# Fitting a minibinder to the sheet of PilP

The pilus assembly protein PilP presents a β-sheet with an open edge and a largely hydrophobic face. A 94-residue minibinder covers both: its first strand pairs with the edge, while its first and fourth helices lie across the face and a neighboring loop.

Target sequence: MIIREAGAADMAKKSEDVNLPPLQRVSVSELSVIGIVWGGFGYMAMVQTPDGKGYAVQRGAKIGNNNGIVSAITEKAVIVEERFTDIYGKKQVREYAKPLHAKESLP

Starting binder sequence: SEDEFAIFRKILKKLLESDDDDTPVLGIKLPADGETATFRITRSELKELRENPDESEEKIVDRPFRLYGKKGNKSARAVLRMILRIIIRLLKAA

A model of the two together, with the target as the first chain:
């Protein structure tokens, strides 16, 4: 395990070193589910980063910049679980249910 | 590496082998105009995406927007194009 100063800069540097896909360079909250693909095989999701590029993920894919894993994909949503340790040393689990967004009006 | 998508790549290859050309083999659900739209890809379209990706992508992307007519949905077109490019990449990684 490699321990460094916490922060976005450390995550960005480390992402390039470990040959991580761009999906692991941004937080899960910054990602958008832009499509769900299915057939006789089950589900895959298409996810977009803030720069507008899209990526395919399946269950078990690493996603986000905080140890996120796609735990499920349904016809309506991608479920991501992030496991981390807070500043008090307590283990935390954060779950994002990222629905396929119907485009709503912007403010 | 290719291992993360090996199952999907094998499934795509299998879909190309055995079904009728006009039978839908993939469903794609994507956001469009404040709701969702479902778009289906046939075996023949999947085959063309592998063999002639640039021409096939444009043809498939334009199909839903001819049907809607009045209002271009530039966001949905771009998303569908992005999804098709990912599928093409997976088909070629065989």
């Amino acid at each position: 395990m490699i321990i460094r100063e916490a922060g976005a800069a450390d995550m960005a540097k480390k992402s390039e070193d470990v040959n991580l896909p761009p999906l692991q360079r941004v937080s899960v909250s910054e990602l958008s589910v832009i499509g769900i693909v299915w057939g006789g095989f089950g589900y895959m999701a298409m996810v977009q980063t803030p720069d507008g590029k899209g990526y395919a993920v399946q269950r078990g894919a690493k996603i986000g910049n905080n140890n996120g894993i796609v735990s499920a994909i349904t016809e309506k949503a991608v479920i991501v679980e992030e496991r981390f340790t807070d500043i008090y040393g307590k283990k935390q689990v954060r779950e994002y249910a990222k629905p396929l967004h119907a485009k709503e009006s912007l403010p | 590496s290719e291992d993360e998508f090996a199952i999907f790549r094998k499934i795509l290859k299998k879909l190309l082998e055995s079904d009728d050309d006009d039978t839908p083999v993939l469903g794609i659900k994507l956001p469009a105009d404040g709701e969702t739209a479902t778009f289906r890809i046939t075996r023949s379209e999947l085959k063309e995406l592998r063999e002639n990706p640039d021409e096939s992508e444009e043809k498939i992307v334009d199909r839903p927007f001819r049907l809607y007519g009045k209002k271009g949905n530039k966001s949905a077109r771009a998303v569908l194009r992005m999804i098709l490019r990912i599928i093409i990449r997976l088909l070629k990684a065989a």

All structures and changes in binding described here are computed predictions, untested by experiment. Each candidate is built from the best design so far and compared with it, and its substitutions are carried forward only if it is predicted to do better.

## The sheet face and its rim

The first candidate carries F5Y in helix 1, where the phenylalanine rests against target M44 and A56. The predicted outcome is essentially no change in binding, so F5 stays. The tyrosine keeps the contact with A56 but leaves M44, while binder I7 and L26 reach target Q58 and V37, respectively. These gains may offset the loss.

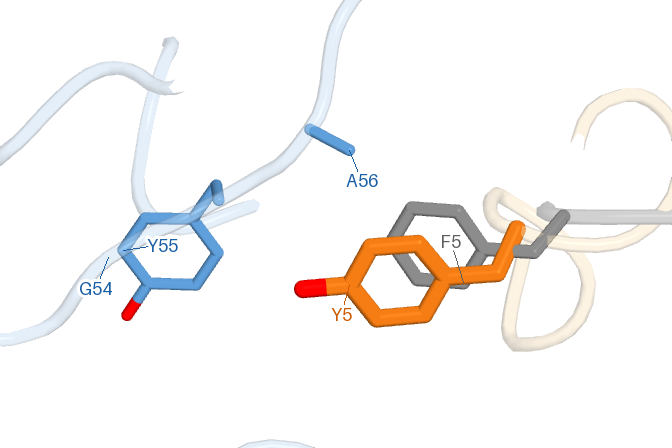
F5Y near target G54, Y55 and A56, with the old binder laid onto the new pose, the old side chain gray, the new one orange and target residues blue. These views use one predicted model apiece and draw its polar contacts as dashes; only those that persist from model to model count as bonds in the text.

L26R and V79R replace binder residues that lie against target F41 and I34, respectively. The pair is expected to weaken binding greatly. No reliable bound arrangement emerges. Burying charges against nonpolar side chains is a likely cause, though either arginine could be responsible.

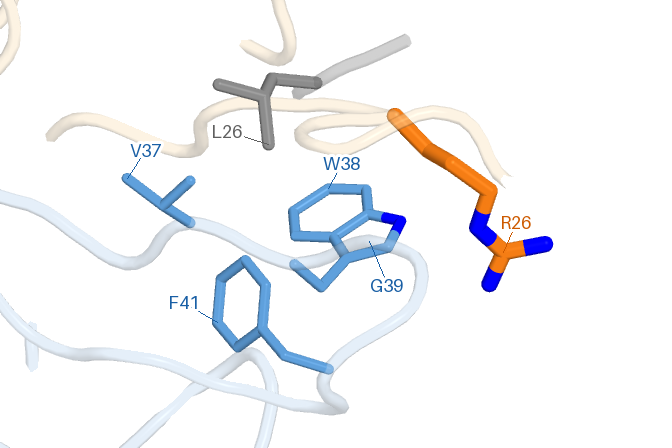
L26R beside target V37, W38, G39 and F41.

The next candidate combines V25L, at a strand residue that grazes target W38 and G39, with I83L, at a helix 4 residue seated on target M46. Its predicted affinity declines sharply. The binder cannot be placed with confidence, so contacts offer no explanation for why two conservative substitutions cost so much.

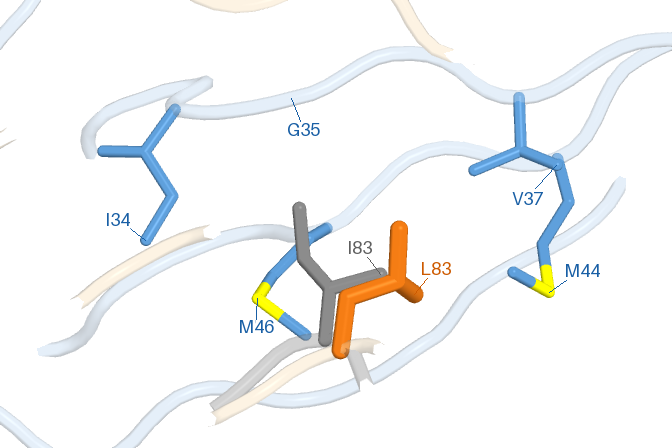
I83L among target I34, G35, V37, M44 and M46.

## The strand pairing and its flanking helices

F5Y, at the contact with target M44 and A56, now accompanies K29L. Binder K29 forms a backbone hydrogen bond with target I36 and lays its side chain against W38 and L100. The computed change in binding is a decrease. Leucine keeps the backbone bond and touches target I36, W38 and E75, but leaves L100. The binder shifts, and its Y5 hydrogen-bonds to the backbone of target G54. Because F5Y alone is about neutral, losing the lysine is the likelier cause.

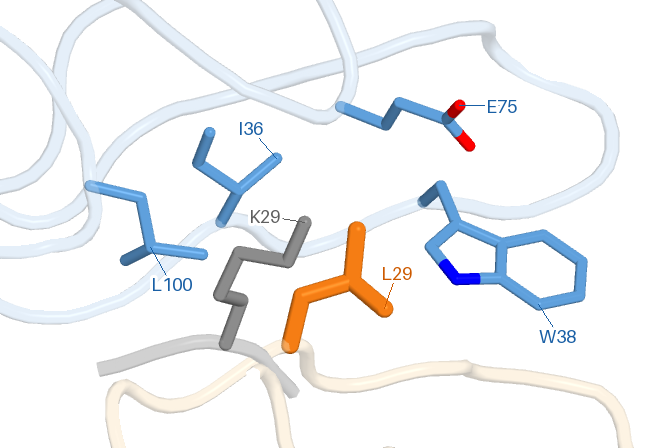
K29L with target I36, W38, E75 and L100.

I28L moves a branch in the binder side chain that meets target V37. The predicted result is a loss in binding. Leucine still reaches V37, but the binder settles in a different position. The β-branched shape of isoleucine, generally favored in strands, may help set the fit.

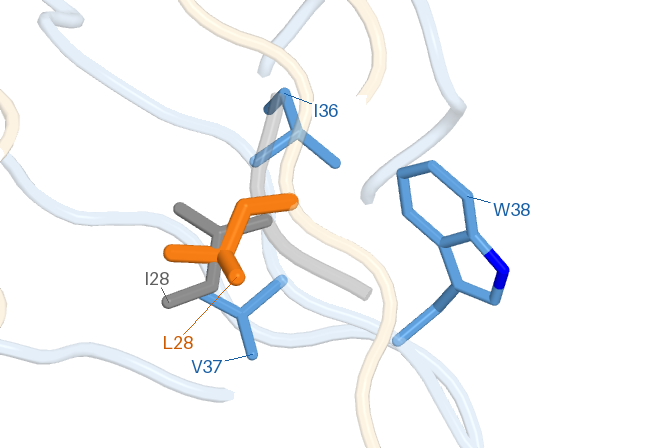
I28L opposite target I36, V37 and W38.

L26A and I86L alter the binder's contacts with target F41 and M46, respectively. Together they are expected to weaken binding. L86 stays on M46, whereas A26 only brushes target W38 and G39. The binder moves, separating its F8, I28 and P31 from target F41, V37 and I34. Alanine may be too small to brace this region, although its effect is not isolated.

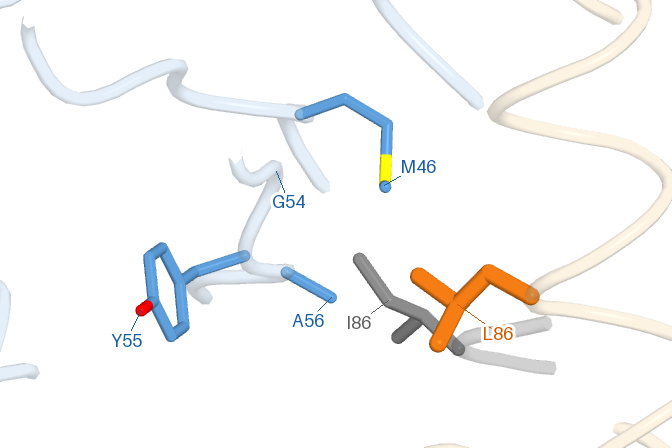
I86L near target M46, G54, Y55 and A56.

Another candidate pairs I28W, at the contact with target V37, with G34Y, in a binder loop that has no lasting contact with PilP. Modelled affinity falls steeply, and no dependable complex is found. Tryptophan may be too bulky beside the paired strands, or the loop may need the flexibility of glycine.

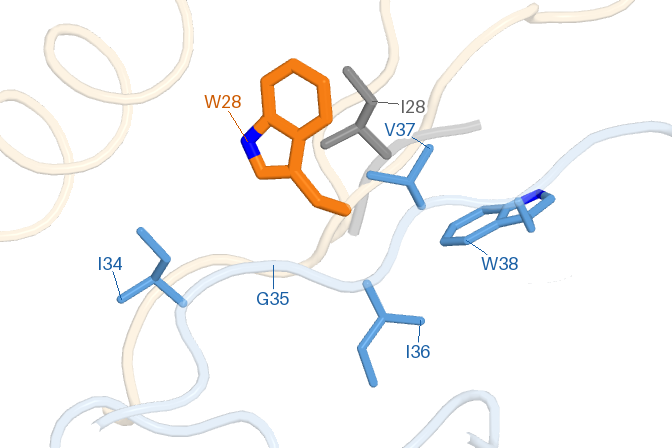
I28W along target I34, G35, I36, V37 and W38.

G34N changes the same free loop residue, while M82I replaces a helix 4 methionine lying over target G54. Computed binding decreases. N34 skims target H101, I82 meets target I34 instead of G54, and binder F8 and I28 lose target F41 and V37. A shorter, branched residue may seat the helix differently, but the loop could also contribute.

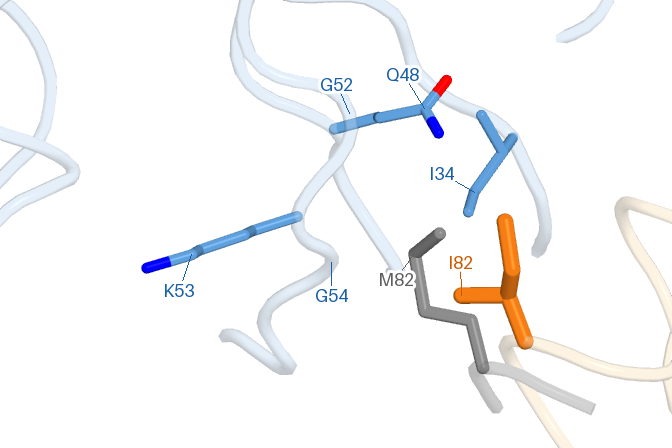
M82I with target I34, Q48, G52, K53 and G54.

## Around target W38

E4A replaces a binder residue joined to target Q58 by a backbone hydrogen bond. With it comes G27N, at a glycine whose backbone pairs with target W38. The predicted outcome is little change in binding, and neither is kept. N27 preserves the pairing, adds a hydrogen bond to the W38 backbone and rests against that residue. Meanwhile, binder T38 loses W38 and A4 scarcely reaches Q58, so gains and losses may cancel.

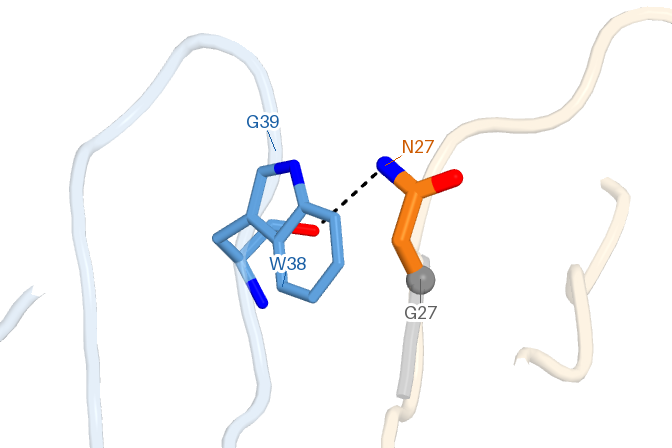
G27N beside target W38 and G39.

K29E reverses the charge of the binder residue lying against target W38 and L100, and V79L enlarges the one on target I34. This combination is expected to weaken binding. E29 retains its backbone pairing and hydrogen-bonds to W38, but gives up the lysine's packing, while L79 remains on I34. The lost packing, or a negative charge near target E75, could account for the result.

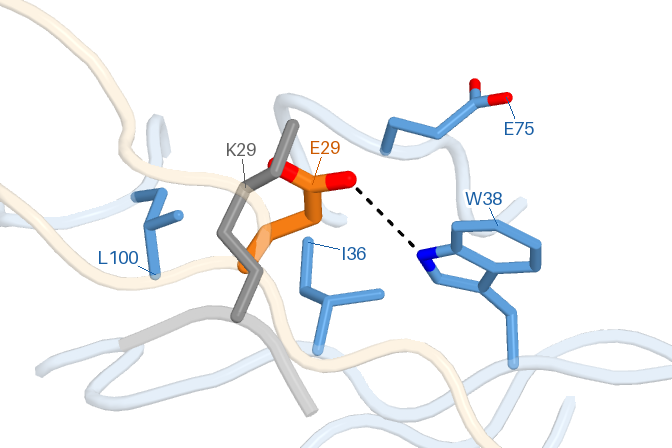
K29E among target I36, W38, E75 and L100.

K29M alone puts a long, uncharged side chain at that same contact with target W38 and L100. Predicted affinity declines. Methionine keeps the backbone bond and touches target I36, W38 and E75, but not L100, and binder T38 loses W38. Leucine, glutamate and methionine all forfeit both the positive charge and the L100 contact, suggesting that one or both matter.

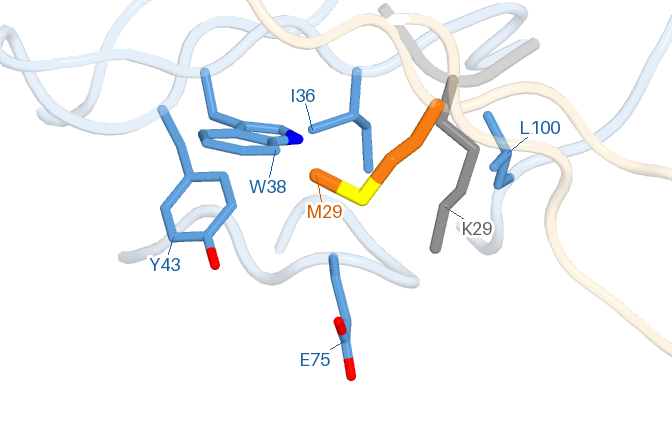
K29M with target I36, W38, Y43, E75 and L100.

## The methionine patch and the target's loops

Still on the starting sequence, I86Y replaces a helix 4 residue that sits against target M46. The computed change in binding is an increase, and this becomes the best design so far. Tyrosine reaches target M44 and A56. Its broad ring probably covers this nonpolar patch more fully than isoleucine or leucine can.

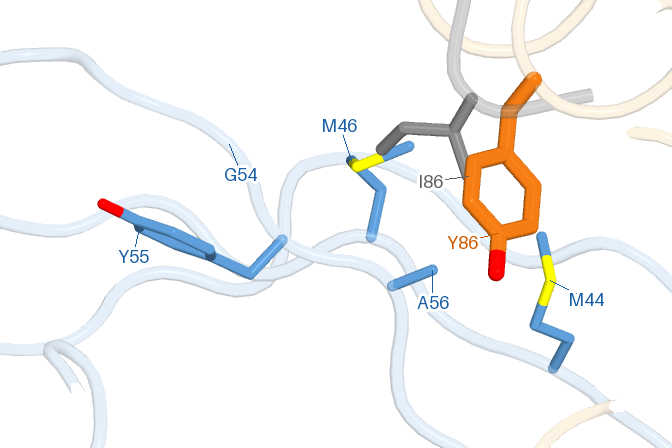
I86Y near target M44, M46, G54, Y55 and A56.

L30H changes a binder residue in light contact with target I34, G35 and L100, and T36I changes one resting on L100. The predicted effect is a loss in binding. Both new residues keep similar contacts, but binder K29 trades target L100 for E75. That movement may matter, as may placing a polar histidine beside nonpolar residues.

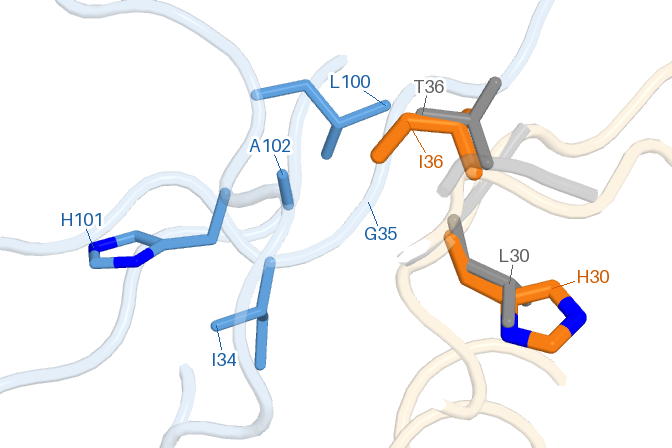
T36I and L30H with target I34, G35, L100, H101 and A102.

I11E and L26V both alter binder residues that lean on target F41. The pair is expected to improve binding, and both join Y86 in the best design so far. Each new side chain still touches F41, so the contacts do not explain the gain. Valine may suit the strand, and glutamate may touch the ring while leaving its charge in water, but neither can be credited alone.

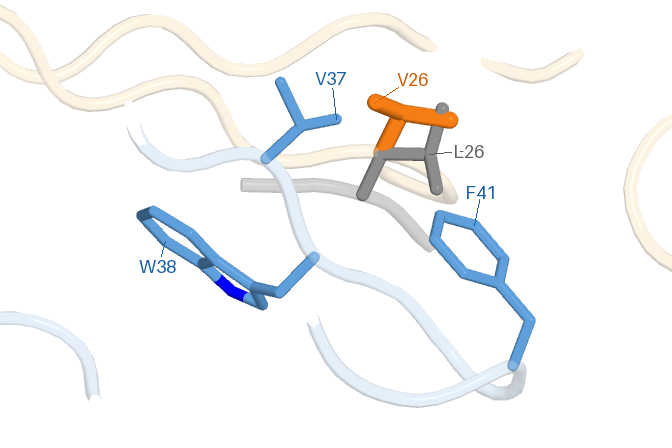
L26V beside target V37, W38 and F41.

## Around target V37

I83Q introduces a polar amide where binder isoleucine meets target M46. Modelled affinity drops sharply. Glutamine still touches M46 and also reaches target V37, which shows that contact alone is a poor guide. The amide probably sheds its water without finding hydrogen-bond partners in return.

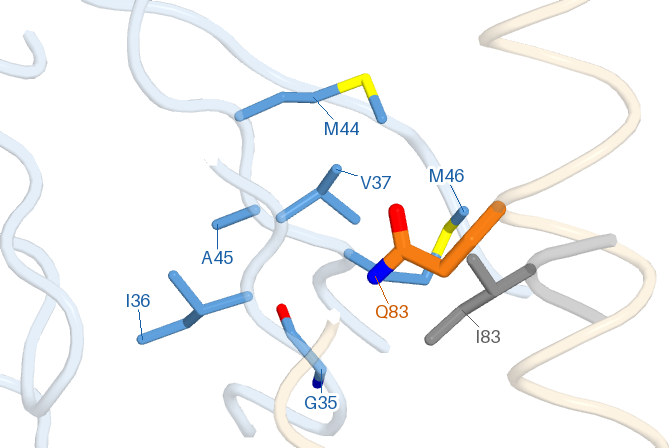
I83Q among target G35, I36, V37, M44, A45 and M46.

I28Q makes the same exchange at the binder strand's contact with target V37. The computed decrease in binding is large, and the binder's placement becomes uncertain. Taken with the leucine and tryptophan candidates, this suggests that the site needs both the hydrophobicity and the shape of isoleucine.

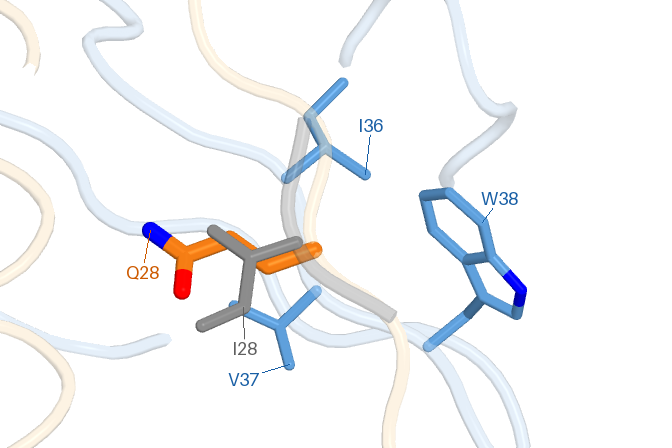
I28Q opposite target I36, V37 and W38.

## The sheet edge and the binder's loops

G27N, at the glycine paired with target W38, is now combined with L30I, at the leucine that grazes target I34, G35 and L100. The predicted outcome is an improvement in binding, and both are carried forward. N27 again adds packing and a hydrogen bond to the W38 backbone, while I30 keeps the light contacts of leucine. Binder P31 and T38 lose target H101 and W38. The added bond plausibly helps, but G27N with E4A is about neutral, so I30 or the other accumulated substitutions may matter too.

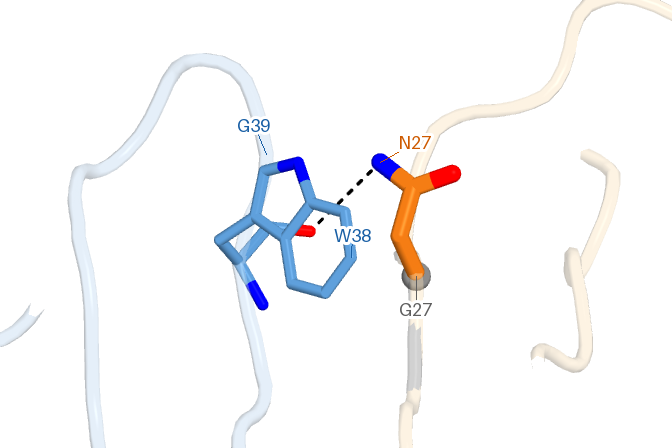
G27N with target W38 and G39.

N27I replaces that asparagine on target W38, and G34L changes the binder loop glycine that stays clear of PilP. They are expected to weaken binding. I27 keeps the backbone pairing and packing but cannot make the side-chain hydrogen bond, and L34 finds no steady partner. Binder F5 also loses target A56, V57 and Q58. The missing bond or a stiffer loop could be responsible.

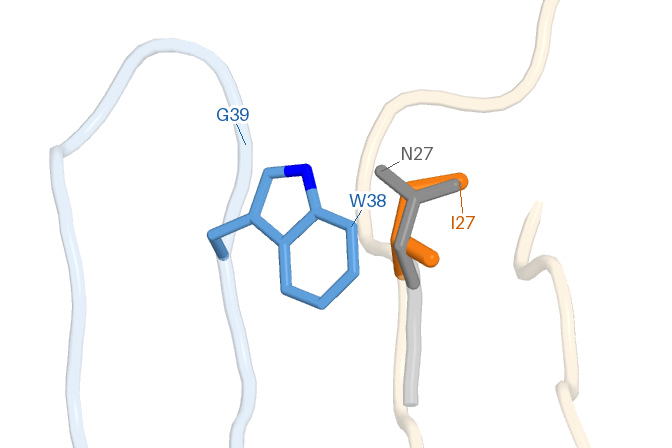
N27I beside target W38 and G39.

L67R places a charge at a binder loop position with no persistent target contact. Predicted affinity holds about steady, so leucine stays. Arginine likewise finds no partner on PilP, although binder P31 regains target H101. The position is probably too remote to matter much.

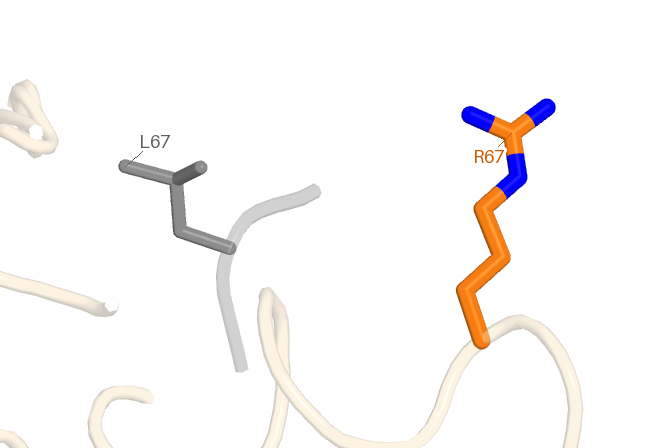
L67R, with the old binder laid onto the new pose and no target residue close enough to be drawn.

## The whole interface

The best design overall carries I11E, L26V, G27N, L30I and I86Y, and is predicted to bind far better than the starting design, with a confidently modelled interface.

Final binder sequence: SEDEFAIFRKELKKLLESDDDDTPVVNIKIPADGETATFRITRSELKELRENPDESEEKIVDRPFRLYGKKGNKSARAVLRMILRYIIRLLKAA

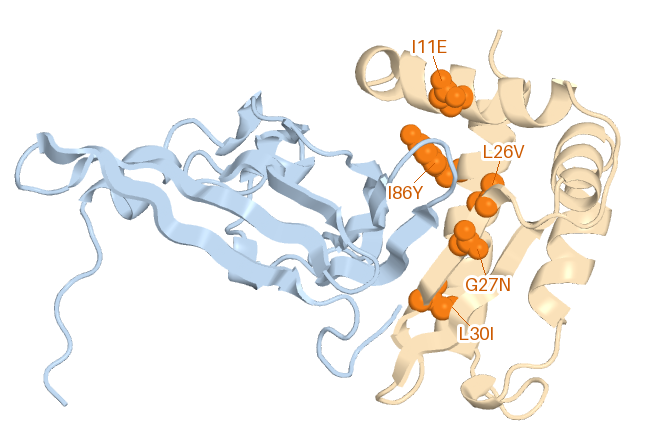
The final complex, with PilP pale blue, the binder pale orange and side chains that differ from the start as orange spheres.

Along the sheet edge, the predictions favor a binder strand whose positions 27 and 29 pair with the backbone of target W38 and I36. Asparagine at 27 adds a side-chain hydrogen bond, and isoleucine at 28 fits against target V37. Lysine at 29 lies along target W38 and L100 and, in the final model, forms a salt bridge with target E75. Binder P31 and T36 extend the contact onto target L100.

On the sheet face, the predictions favor nonpolar side chains from helix 4: V79 on target I34, M82 and I83 on target M46, and a tyrosine at 86, which spans target M46 and A56 in the final model. I86Y is the only substitution predicted to help by itself. Binder F5 covers target A56 through Q58, while binder F8, E11, L12, L15 and V26 surround target F41, a mostly hydrophobic cluster that accepts a charge at position 11.

The clearest things to avoid in the binder, according to the predictions, are polar residues at 28 or 83, reshaping I28 and replacing K29. Arginine at 26 or 79, alanine at 26 and replacement of the loop glycine at 34 also look unfavorable, though that evidence comes only from paired substitutions.